# A minibinder against hypoxanthine/guanine phosphoribosyltransferase

The starting design was a 63-residue minibinder that lay along an exposed strand of hypoxanthine/guanine phosphoribosyltransferase from Methanothermobacter thermautotrophicus, with its sheet facing the neighbouring helices. All structures and outcomes were computed rather than measured, with each change judged from the predicted interface.

Target sequence: MLDKLKESLRNSPVIKKGEYDYFVNPVTDGIPLTEPELLEEVAEEIVRRFRPEADKIICIEAMGIHHATVLSLKTGIPFVVVRKRRYGLPGEVAVHQMTGYSEGELYINGVDSGDRVVVIDDVVSTGGTLLAVLEALREMDVDVRDVITVIDKGEGSRVVRERTGFTVKSLVKVDVIDGRVKVEDIPAGGPHD

Starting design: REIYVIQLPDNILGVIVLDENPDGTHNYSITLKDKQKKEIRRGIVRDYEEAERKLKVFYKEFL

Predicted starting complex, target first:
Amino acid sequence: MLDKLKESLRNSPVIKKGEYDYFVNPVTDGIPLTEPELLEEVAEEIVRRFRPEADKIICIEAMGIHHATVLSLKTGIPFVVVRKRRYGLPGEVAVHQMTGYSEGELYINGVDSGDRVVVIDDVVSTGGTLLAVLEALREMDVDVRDVITVIDKGEGSRVVRERTGFTVKSLVKVDVIDGRVKVEDIPAGGPHD
Amino acid sequence: REIYVIQLPDNILGVIVLDENPDGTHNYSITLKDKQKKEIRRGIVRDYEEAERKLKVFYKEFL
Repeated sequence: MLDKLKESLRNSPVIKKGEYDYFVNPVTDGIPLTEPELLEEVAEEIVRRFRPEADKIICIEAMGIHHATVLSLKTGIPFVVVRKRRYGLPGEVAVHQMTGYSEGELYINGVDSGDRVVVIDDVVSTGGTLLAVLEALREMDVDVRDVITVIDKGEGSRVVRERTGFTVKSLVKVDVIDGRVKVEDIPAGGPHD
Repeated sequence: REIYVIQLPDNILGVIVLDENPDGTHNYSITLKDKQKKEIRRGIVRDYEEAERKLKVFYKEFL
């Protein structure tokens, strides 16, 4: 299962940035080319494993958008994008991500108290952006049903769990070892009711 | 509404929420949460600089 995703990830180029290895892949970067069959495989497996049910899908720009789009088309659930740009619309919520000083600003539109939502993103790595969005949604009294990423990389899922209590559900675990991408399928939690 | 999510050491979380009162004035609600997301401290102030200072005081008292 996930044969296209695993093959794509294993063939990802790795770039050195200072002391860190950085992989480049269609799922996380849209580079070099995103095949329709890859998007289909990912979305089908999310539905099969996690069976998301919600009023709205919430994704984070930029690289969460195409996963939310395909998932929306497959499930019939509308989606909205958390933007890094302020629009000033009525009901807009500004979310300030901070670790002693401002690290970024995010803007939530189209989400109301009591909405049942599924949050989707391409990857969880450090967890900081996802944590800020999730805690803001809690403060808005939004019913977060599931938090889903395609890729789990690094410590971010643990950070999100420990600081917010939300469990991040991911399809694969990724590491960069000796300049190469190593991919592990994350076992499904079994059939869902 | 504006929500400030502040990551602090030892898995402590600070949350500042800017809300508008019915009379059009603003309040900043300050919450400090522990590892189990239990509220440790709560406060209300009228401006952000005071909210940030109070959050720092709350955190130091927790230590």

Binder R1, I3, V5 and Q7 formed backbone hydrogen bonds with target A94, H96 and M98, extending the target's sheet. The side chains of I3, V5 and Q7 reached the target's helices, while E2, Y4 and I6 lay on the other face of the paired strands. Binder L13 and V15 rested against target E135, and binder K33 formed salt bridges with target E135 and E139.

Below, residues numbered up to 63 belong to the binder and higher numbers to the target. Each design was made from, and compared with, the best one so far, called the reference.

## I3V+Y4Q+L13D

I3V+Y4Q+L13D was predicted to weaken binding sharply, and no reliable pose emerged. In the reference, I3 sat against V93, A136 and E139, Y4 against H96, and L13 against E135. Valine and glutamine offered less nonpolar surface, and aspartate would have put a negative charge beside E135. Any of these could have contributed.

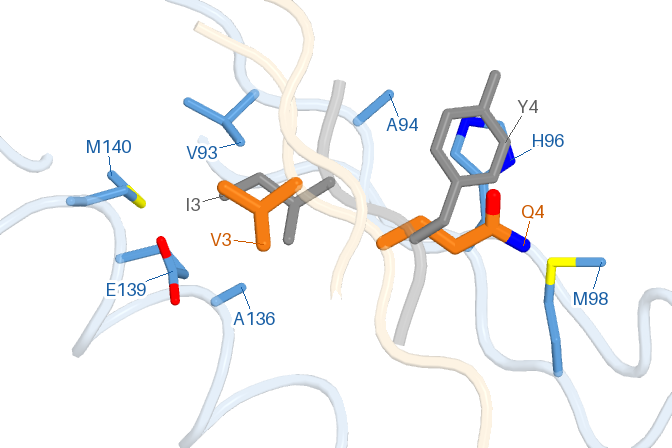
I3V+Y4Q is overlaid on the reference pose near target V93, H96 and A136, with old side chains gray, new ones orange and target residues blue. Here and below, any dashes link polar atoms that lie close in one sampled model; the text counts only contacts that most of the models share.

## I12L+L13M+V17E

Predicted binding weakened with I12L+L13M+V17E, and the binder's placement became uncertain. The I12 backbone had hydrogen-bonded to R163, L13 had lain against E135, and V17 had grazed E139. Leucine and methionine kept their positions nonpolar, whereas glutamate at 17 may have been repelled by E139.

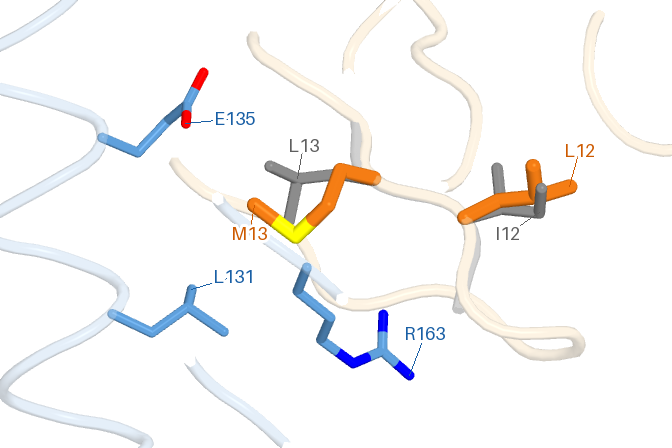
I12L+L13M is shown with target L131, E135 and R163.

## V5L+Q7R+L8E+K33F

V5L+Q7R+L8E+K33F was predicted to weaken binding. The strand pairing survived, L5 added contact with V95, and R7 formed a salt bridge with E135. However, R7 also put a positive charge beside R163, to which Q7 had hydrogen-bonded. The backbone at positions 8 and 12 lost its bonds to R163, although N11 gained one. F33 only brushed R138 and E139, giving up the lysine's salt bridges. The lost polar interactions probably outweighed the gains.

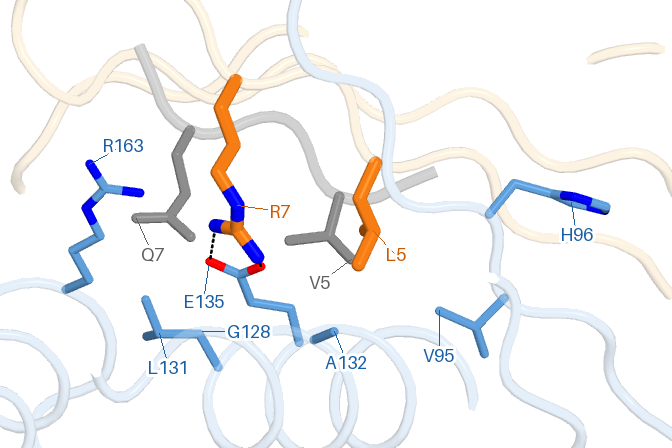
V5L+Q7R is shown among target V95, A132, E135 and R163.

## E2L+L8V+V15L+K37R

With E2L+L8V+V15L+K37R, modelled binding was much weaker and no dependable pose remained. Leucine could not reproduce the hydrogen bond from E2 to H96, and at position 15 it may have crowded E135 and E139. L8 and K37 had both contacted R163, so the cause could have lain at either end of the interface.

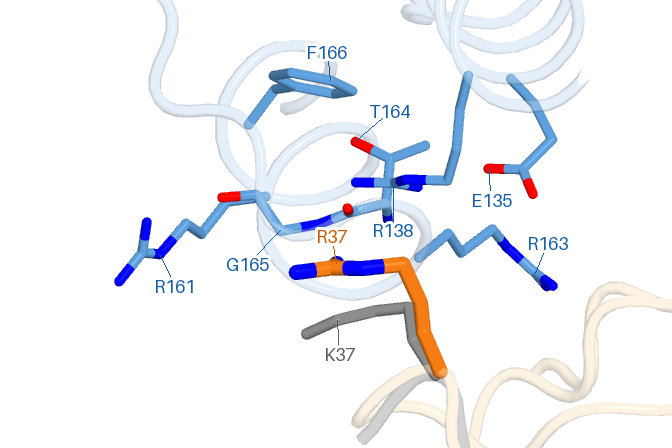
K37R is overlaid on the reference pose beside target R163, T164 and G165.

## G14A+R46K+V57A

G14A+R46K+V57A was predicted to strengthen binding greatly, and this design became the reference. None of these positions held a steady target contact before or after. Elsewhere, N11 gained a hydrogen bond to R163 and L13 reached L131, while packing was lost between E2 and A94, I3 and E139, and Q7 and L131.

These shifts did not clearly explain the gain. Replacing a flexible glycine in the second strand may have steadied the sheet, but G14A was not tested apart from the loop and helix replacements.

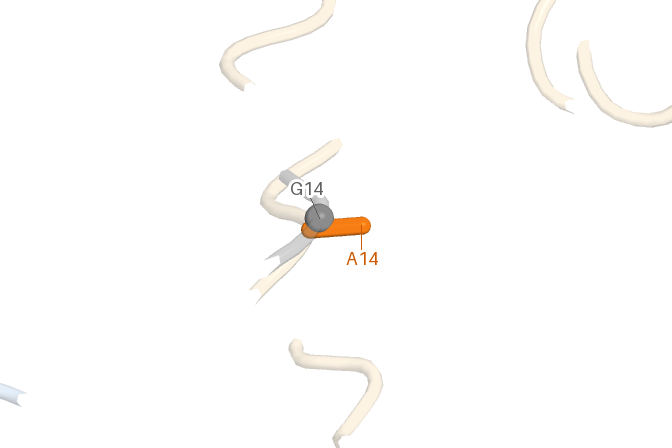
G14A is shown with no target residue close enough to draw.

## E2R+V5F+V17G+T31V

E2R+V5F+V17G+T31V weakened predicted binding substantially and left the pose unresolved. V5 had fitted against A132 and E135 while its backbone paired with H96 and M98, so a phenyl ring may have pushed the strands apart. Glycine at 17 also removed a side chain that had rested on E139, and it generally favors strands less than valine does.

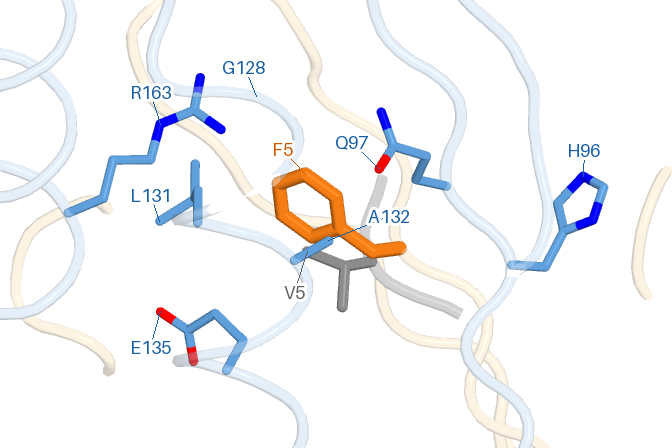
V5F is shown near target H96, A132 and E135.

## E2M+I3Y+Y4T

A large loss of predicted binding followed E2M+I3Y+Y4T, and the binder could not be placed reliably. Methionine lacked the carboxylate through which E2 had bonded to H96, and threonine lacked the ring that Y4 had laid over H96 and M98. Tyrosine at 3 added bulk near V93 and A136, so both faces of the strand may have suffered.

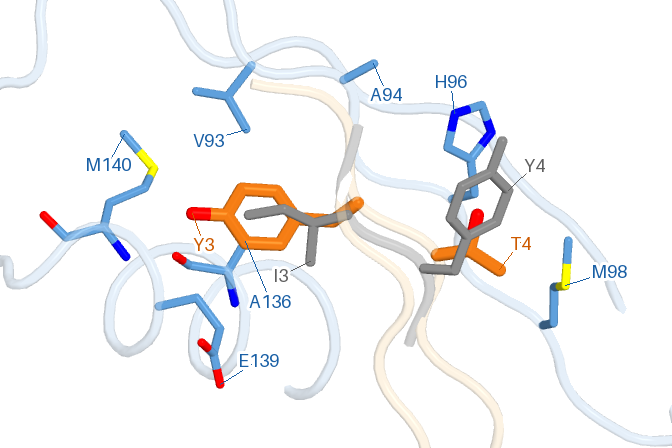
I3Y+Y4T is superimposed on the reference pose with target V93, H96, M98 and A136.

## E2D+Q7P+L13K

E2D+Q7P+L13K was predicted to weaken binding severely, with no trustworthy pose. Q7 had paired with the M98 backbone and hydrogen-bonded to R163. Proline has neither a backbone NH nor a polar side chain, making it a likely poor fit for both roles. Lysine at 13 might have suited E135, but it brought a charge to where leucine had covered L131.

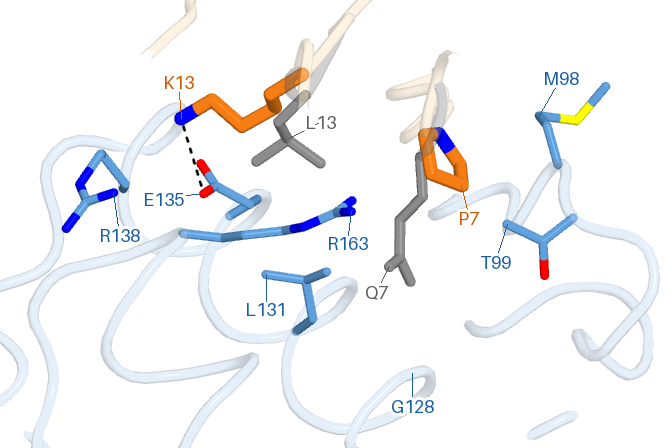
Q7P+L13K is shown with target M98, L131, E135 and R163.

## I3L+Q7L+K33Y

Computed binding was far weaker for I3L+Q7L+K33Y, and its pose was uncertain. The replacements removed the amide that had bonded to R163 and the positive charge that had paired with E135, while changing the branching at position 3. Less polar side chains probably served those charged partners poorly.

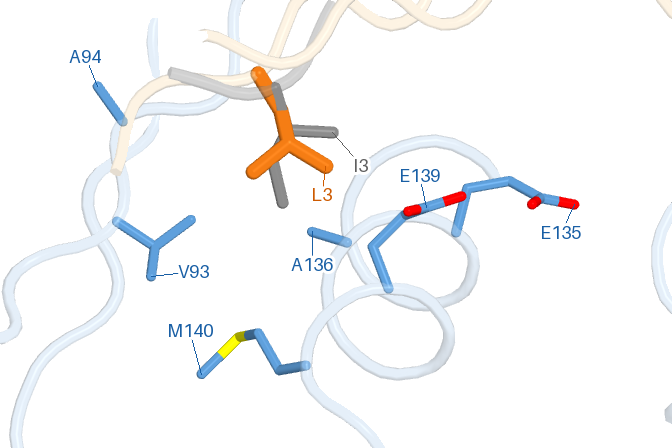
I3L is shown beside target V93, A136 and E139.

## E2T+I3L+Q7V+L13A

E2T+I3L+Q7V+L13A greatly weakened predicted binding, and no convincing complex formed. Threonine and valine generally suit strands, but valine could not replace the Q7 side-chain bond to R163. Alanine was also probably too short to cover L131 and E135 as L13 had.

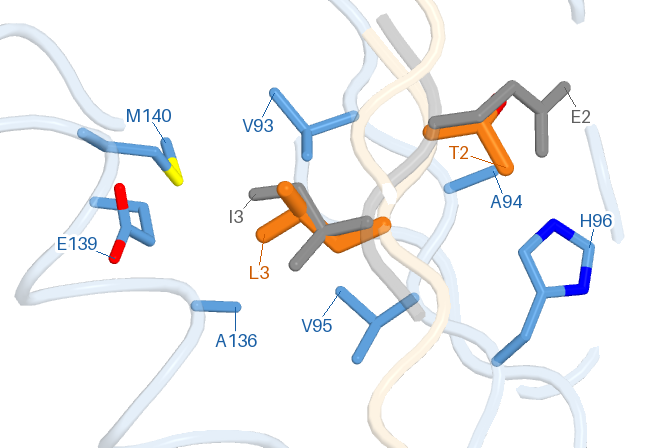
E2T+I3L is laid onto the reference pose near target V93, H96 and A136.

## E2R+Y4E+V5R

For E2R+Y4E+V5R, the prediction was much weaker binding and an unsettled pose. Glutamate replaced the aromatic cover over H96 and M98, and the charge at position 2 was reversed. Although E135 lay near position 5, a long, charged arginine probably fitted badly where valine had tucked against A132.

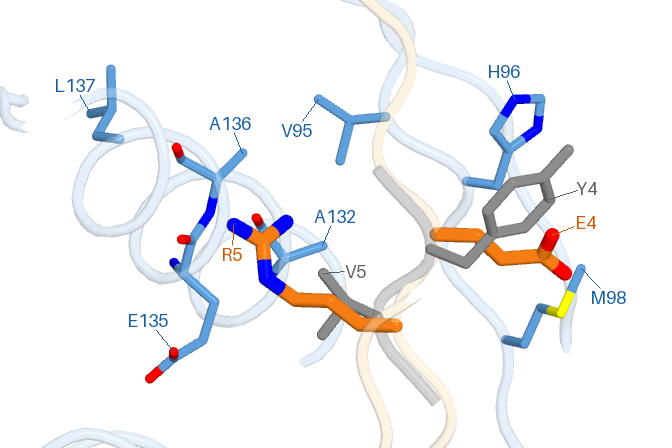
Y4E+V5R is overlaid on the reference pose with target H96, M98, A132 and E135.

## D10E+N27D+D34N+Y59L

D10E+N27D+D34N+Y59L was predicted to strengthen binding and was carried forward, with G14A+R46K+V57A, as the new reference. Positions 10 and 34 lay in loops, 27 in the third strand and 59 in the helix. None touched the target consistently in either design, so direct contacts did not explain the result. An effect on the binder's own fold was possible.

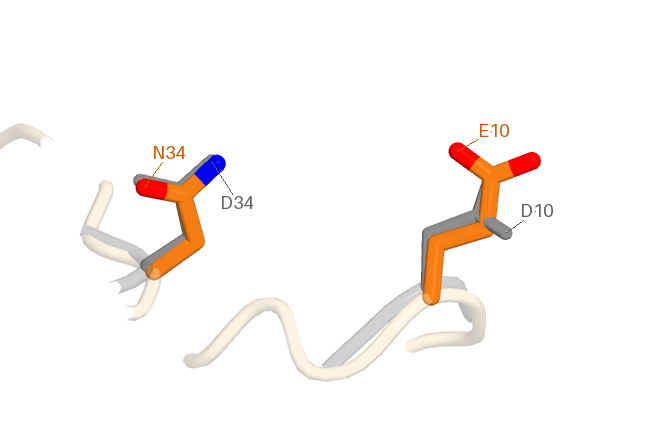
D10E+D34N is shown with no target residue near enough to include.

## I3Y+N11Q+I12V+T31V

Modelled binding weakened steeply with I3Y+N11Q+I12V+T31V. Y3 kept the backbone pairing and touched V95, E139 and M140 as well as V93 and A136. Q11 lost the hydrogen bond that N11 had made to R163, and positions 12 and 31 stayed at the fringe of the interface. The missing bond or a strained fit of the ring may have been responsible. Either way, touching more of the target was not enough.

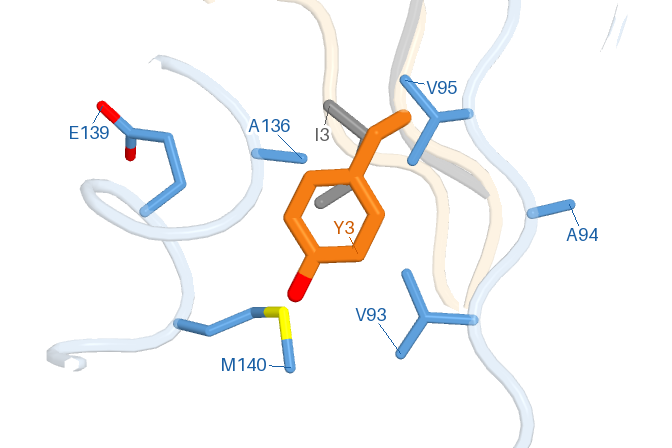
I3Y is shown among target V93, V95, A136, E139 and M140.

## R1Y+L13R+V17N+K33Q

R1Y+L13R+V17N+K33Q was expected to weaken binding greatly and gave no reliable placement. R1 had rested on V93, L13 on L131 and E135, and V17 on E139. Making positions 13 and 17 polar probably spoiled that face of the sheet, and neutral glutamine could not keep the K33 salt bridge to E135.

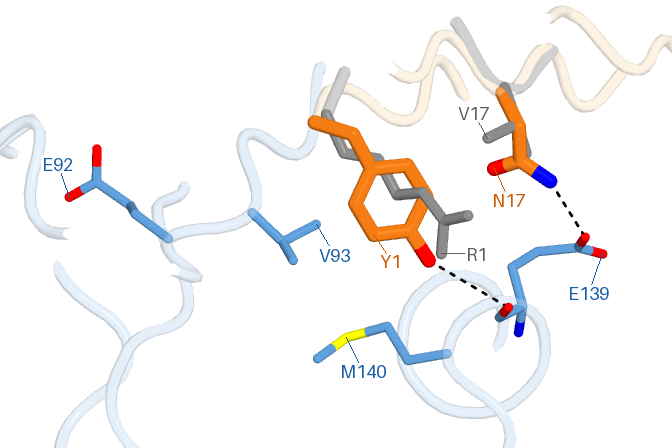
R1Y+V17N is shown with target E92, V93, E139 and M140.

## I12K+L13M+K35E+Y48W

I12K+L13M+K35E+Y48W weakened predicted binding. M13 kept the leucine's contacts and reached R163, W48 settled against M98, and K33 gained a bond to the R163 backbone. Against this, E35 placed a negative charge beside E162, where lysine had rested, while Y4 lost its packing with M98 and Q7 with T99. Repulsion and a looser first strand may have outweighed the additions.

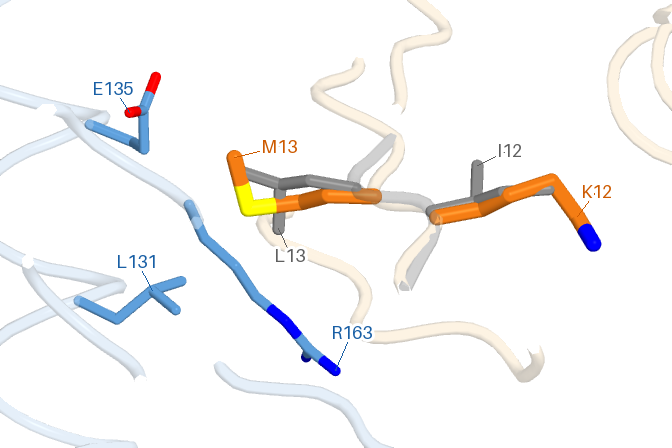
I12K+L13M is shown beside target L131, E135 and R163.

## E2N+I3V+V5Y+I6N

Much weaker binding was predicted for E2N+I3V+V5Y+I6N, without a dependable pose. Tyrosine may have been too large for the space by A132, consistent with the other enlargements of V5. The design also shortened I3 and put a polar asparagine where I6 had met M98.

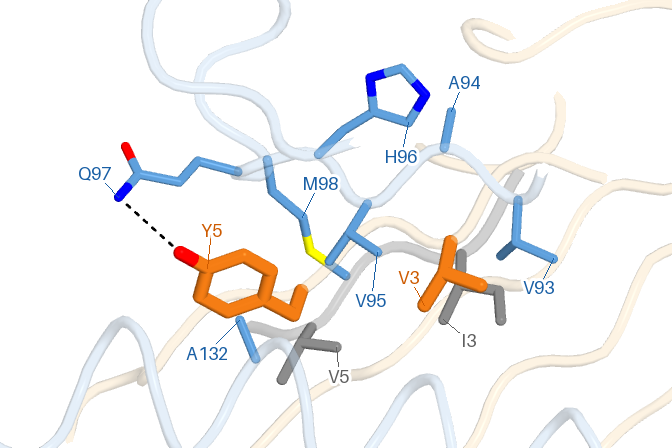
I3V+V5Y is shown along target V93 to M98, with A132 nearby.

## I3L+Y4H+L8K

I3L+Y4H+L8K was predicted to weaken binding sharply. L3 kept the backbone pairing but traded contact with V93 for E139. H4 still touched H96 but no longer M98, K8 made no lasting contact, and E2 lost its hydrogen bond to H96. This suggested that the paired backbones needed well-fitted side chains to support them.

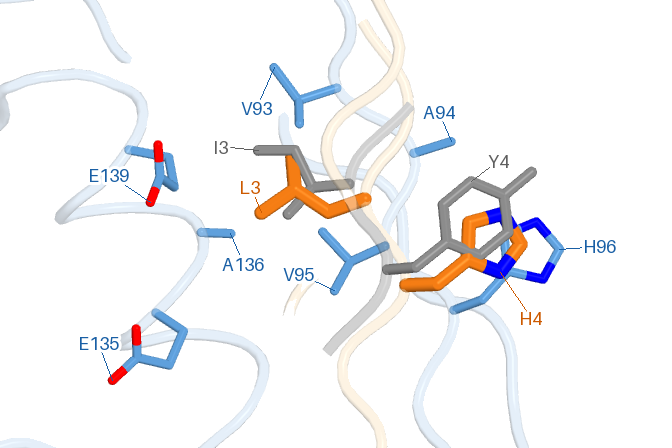
I3L+Y4H is shown with target V93, H96, A136 and E139.

## The final design

The best design carried G14A+R46K+V57A and D10E+N27D+D34N+Y59L. It had a confidently modelled interface and was predicted to bind far more strongly than the start.

Final sequence: REIYVIQLPENILAVIVLDENPDGTHDYSITLKNKQKKEIRRGIVKDYEEAERKLKAFLKEFL

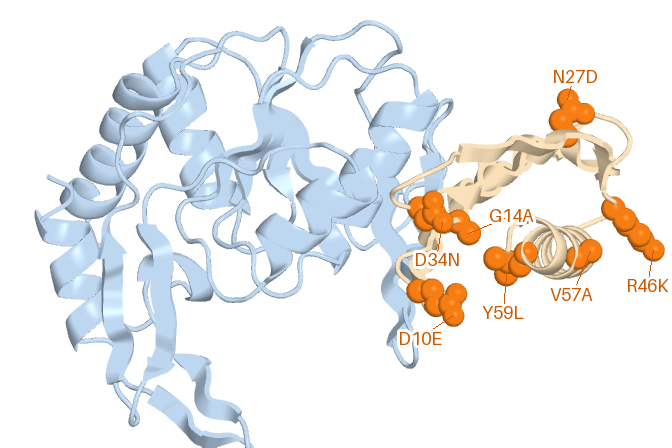
The whole final complex is shown with the target pale blue, the binder pale orange and side chains that differ from the start as orange spheres.

## What the predictions favored

The predictions favored a binder strand paired with target A94, H96 and M98. On one face, they favored compact, beta-branched side chains: isoleucine at 3 against V93 and A136, and valine at 5 against A132. On the other, aromatic Y4 and nonpolar I6 covered M98, while E2 bonded to H96. Around this strand, the amides of Q7 and N11 met R163, nonpolar L13, V15 and V17 lay along the helix bearing L131, E135 and E139, and positive K33 paired with E135.

Because replacements always came in groups, these individual preferences remained inferences. The predictions disfavored designs that reshaped position 3, enlarged position 5, removed the tyrosine at 4 or the amide at 7, made the second strand's contact face polar, or put like charges near E135, E139, E162 or R163. They favored keeping the contact residues intact and varying positions away from the interface.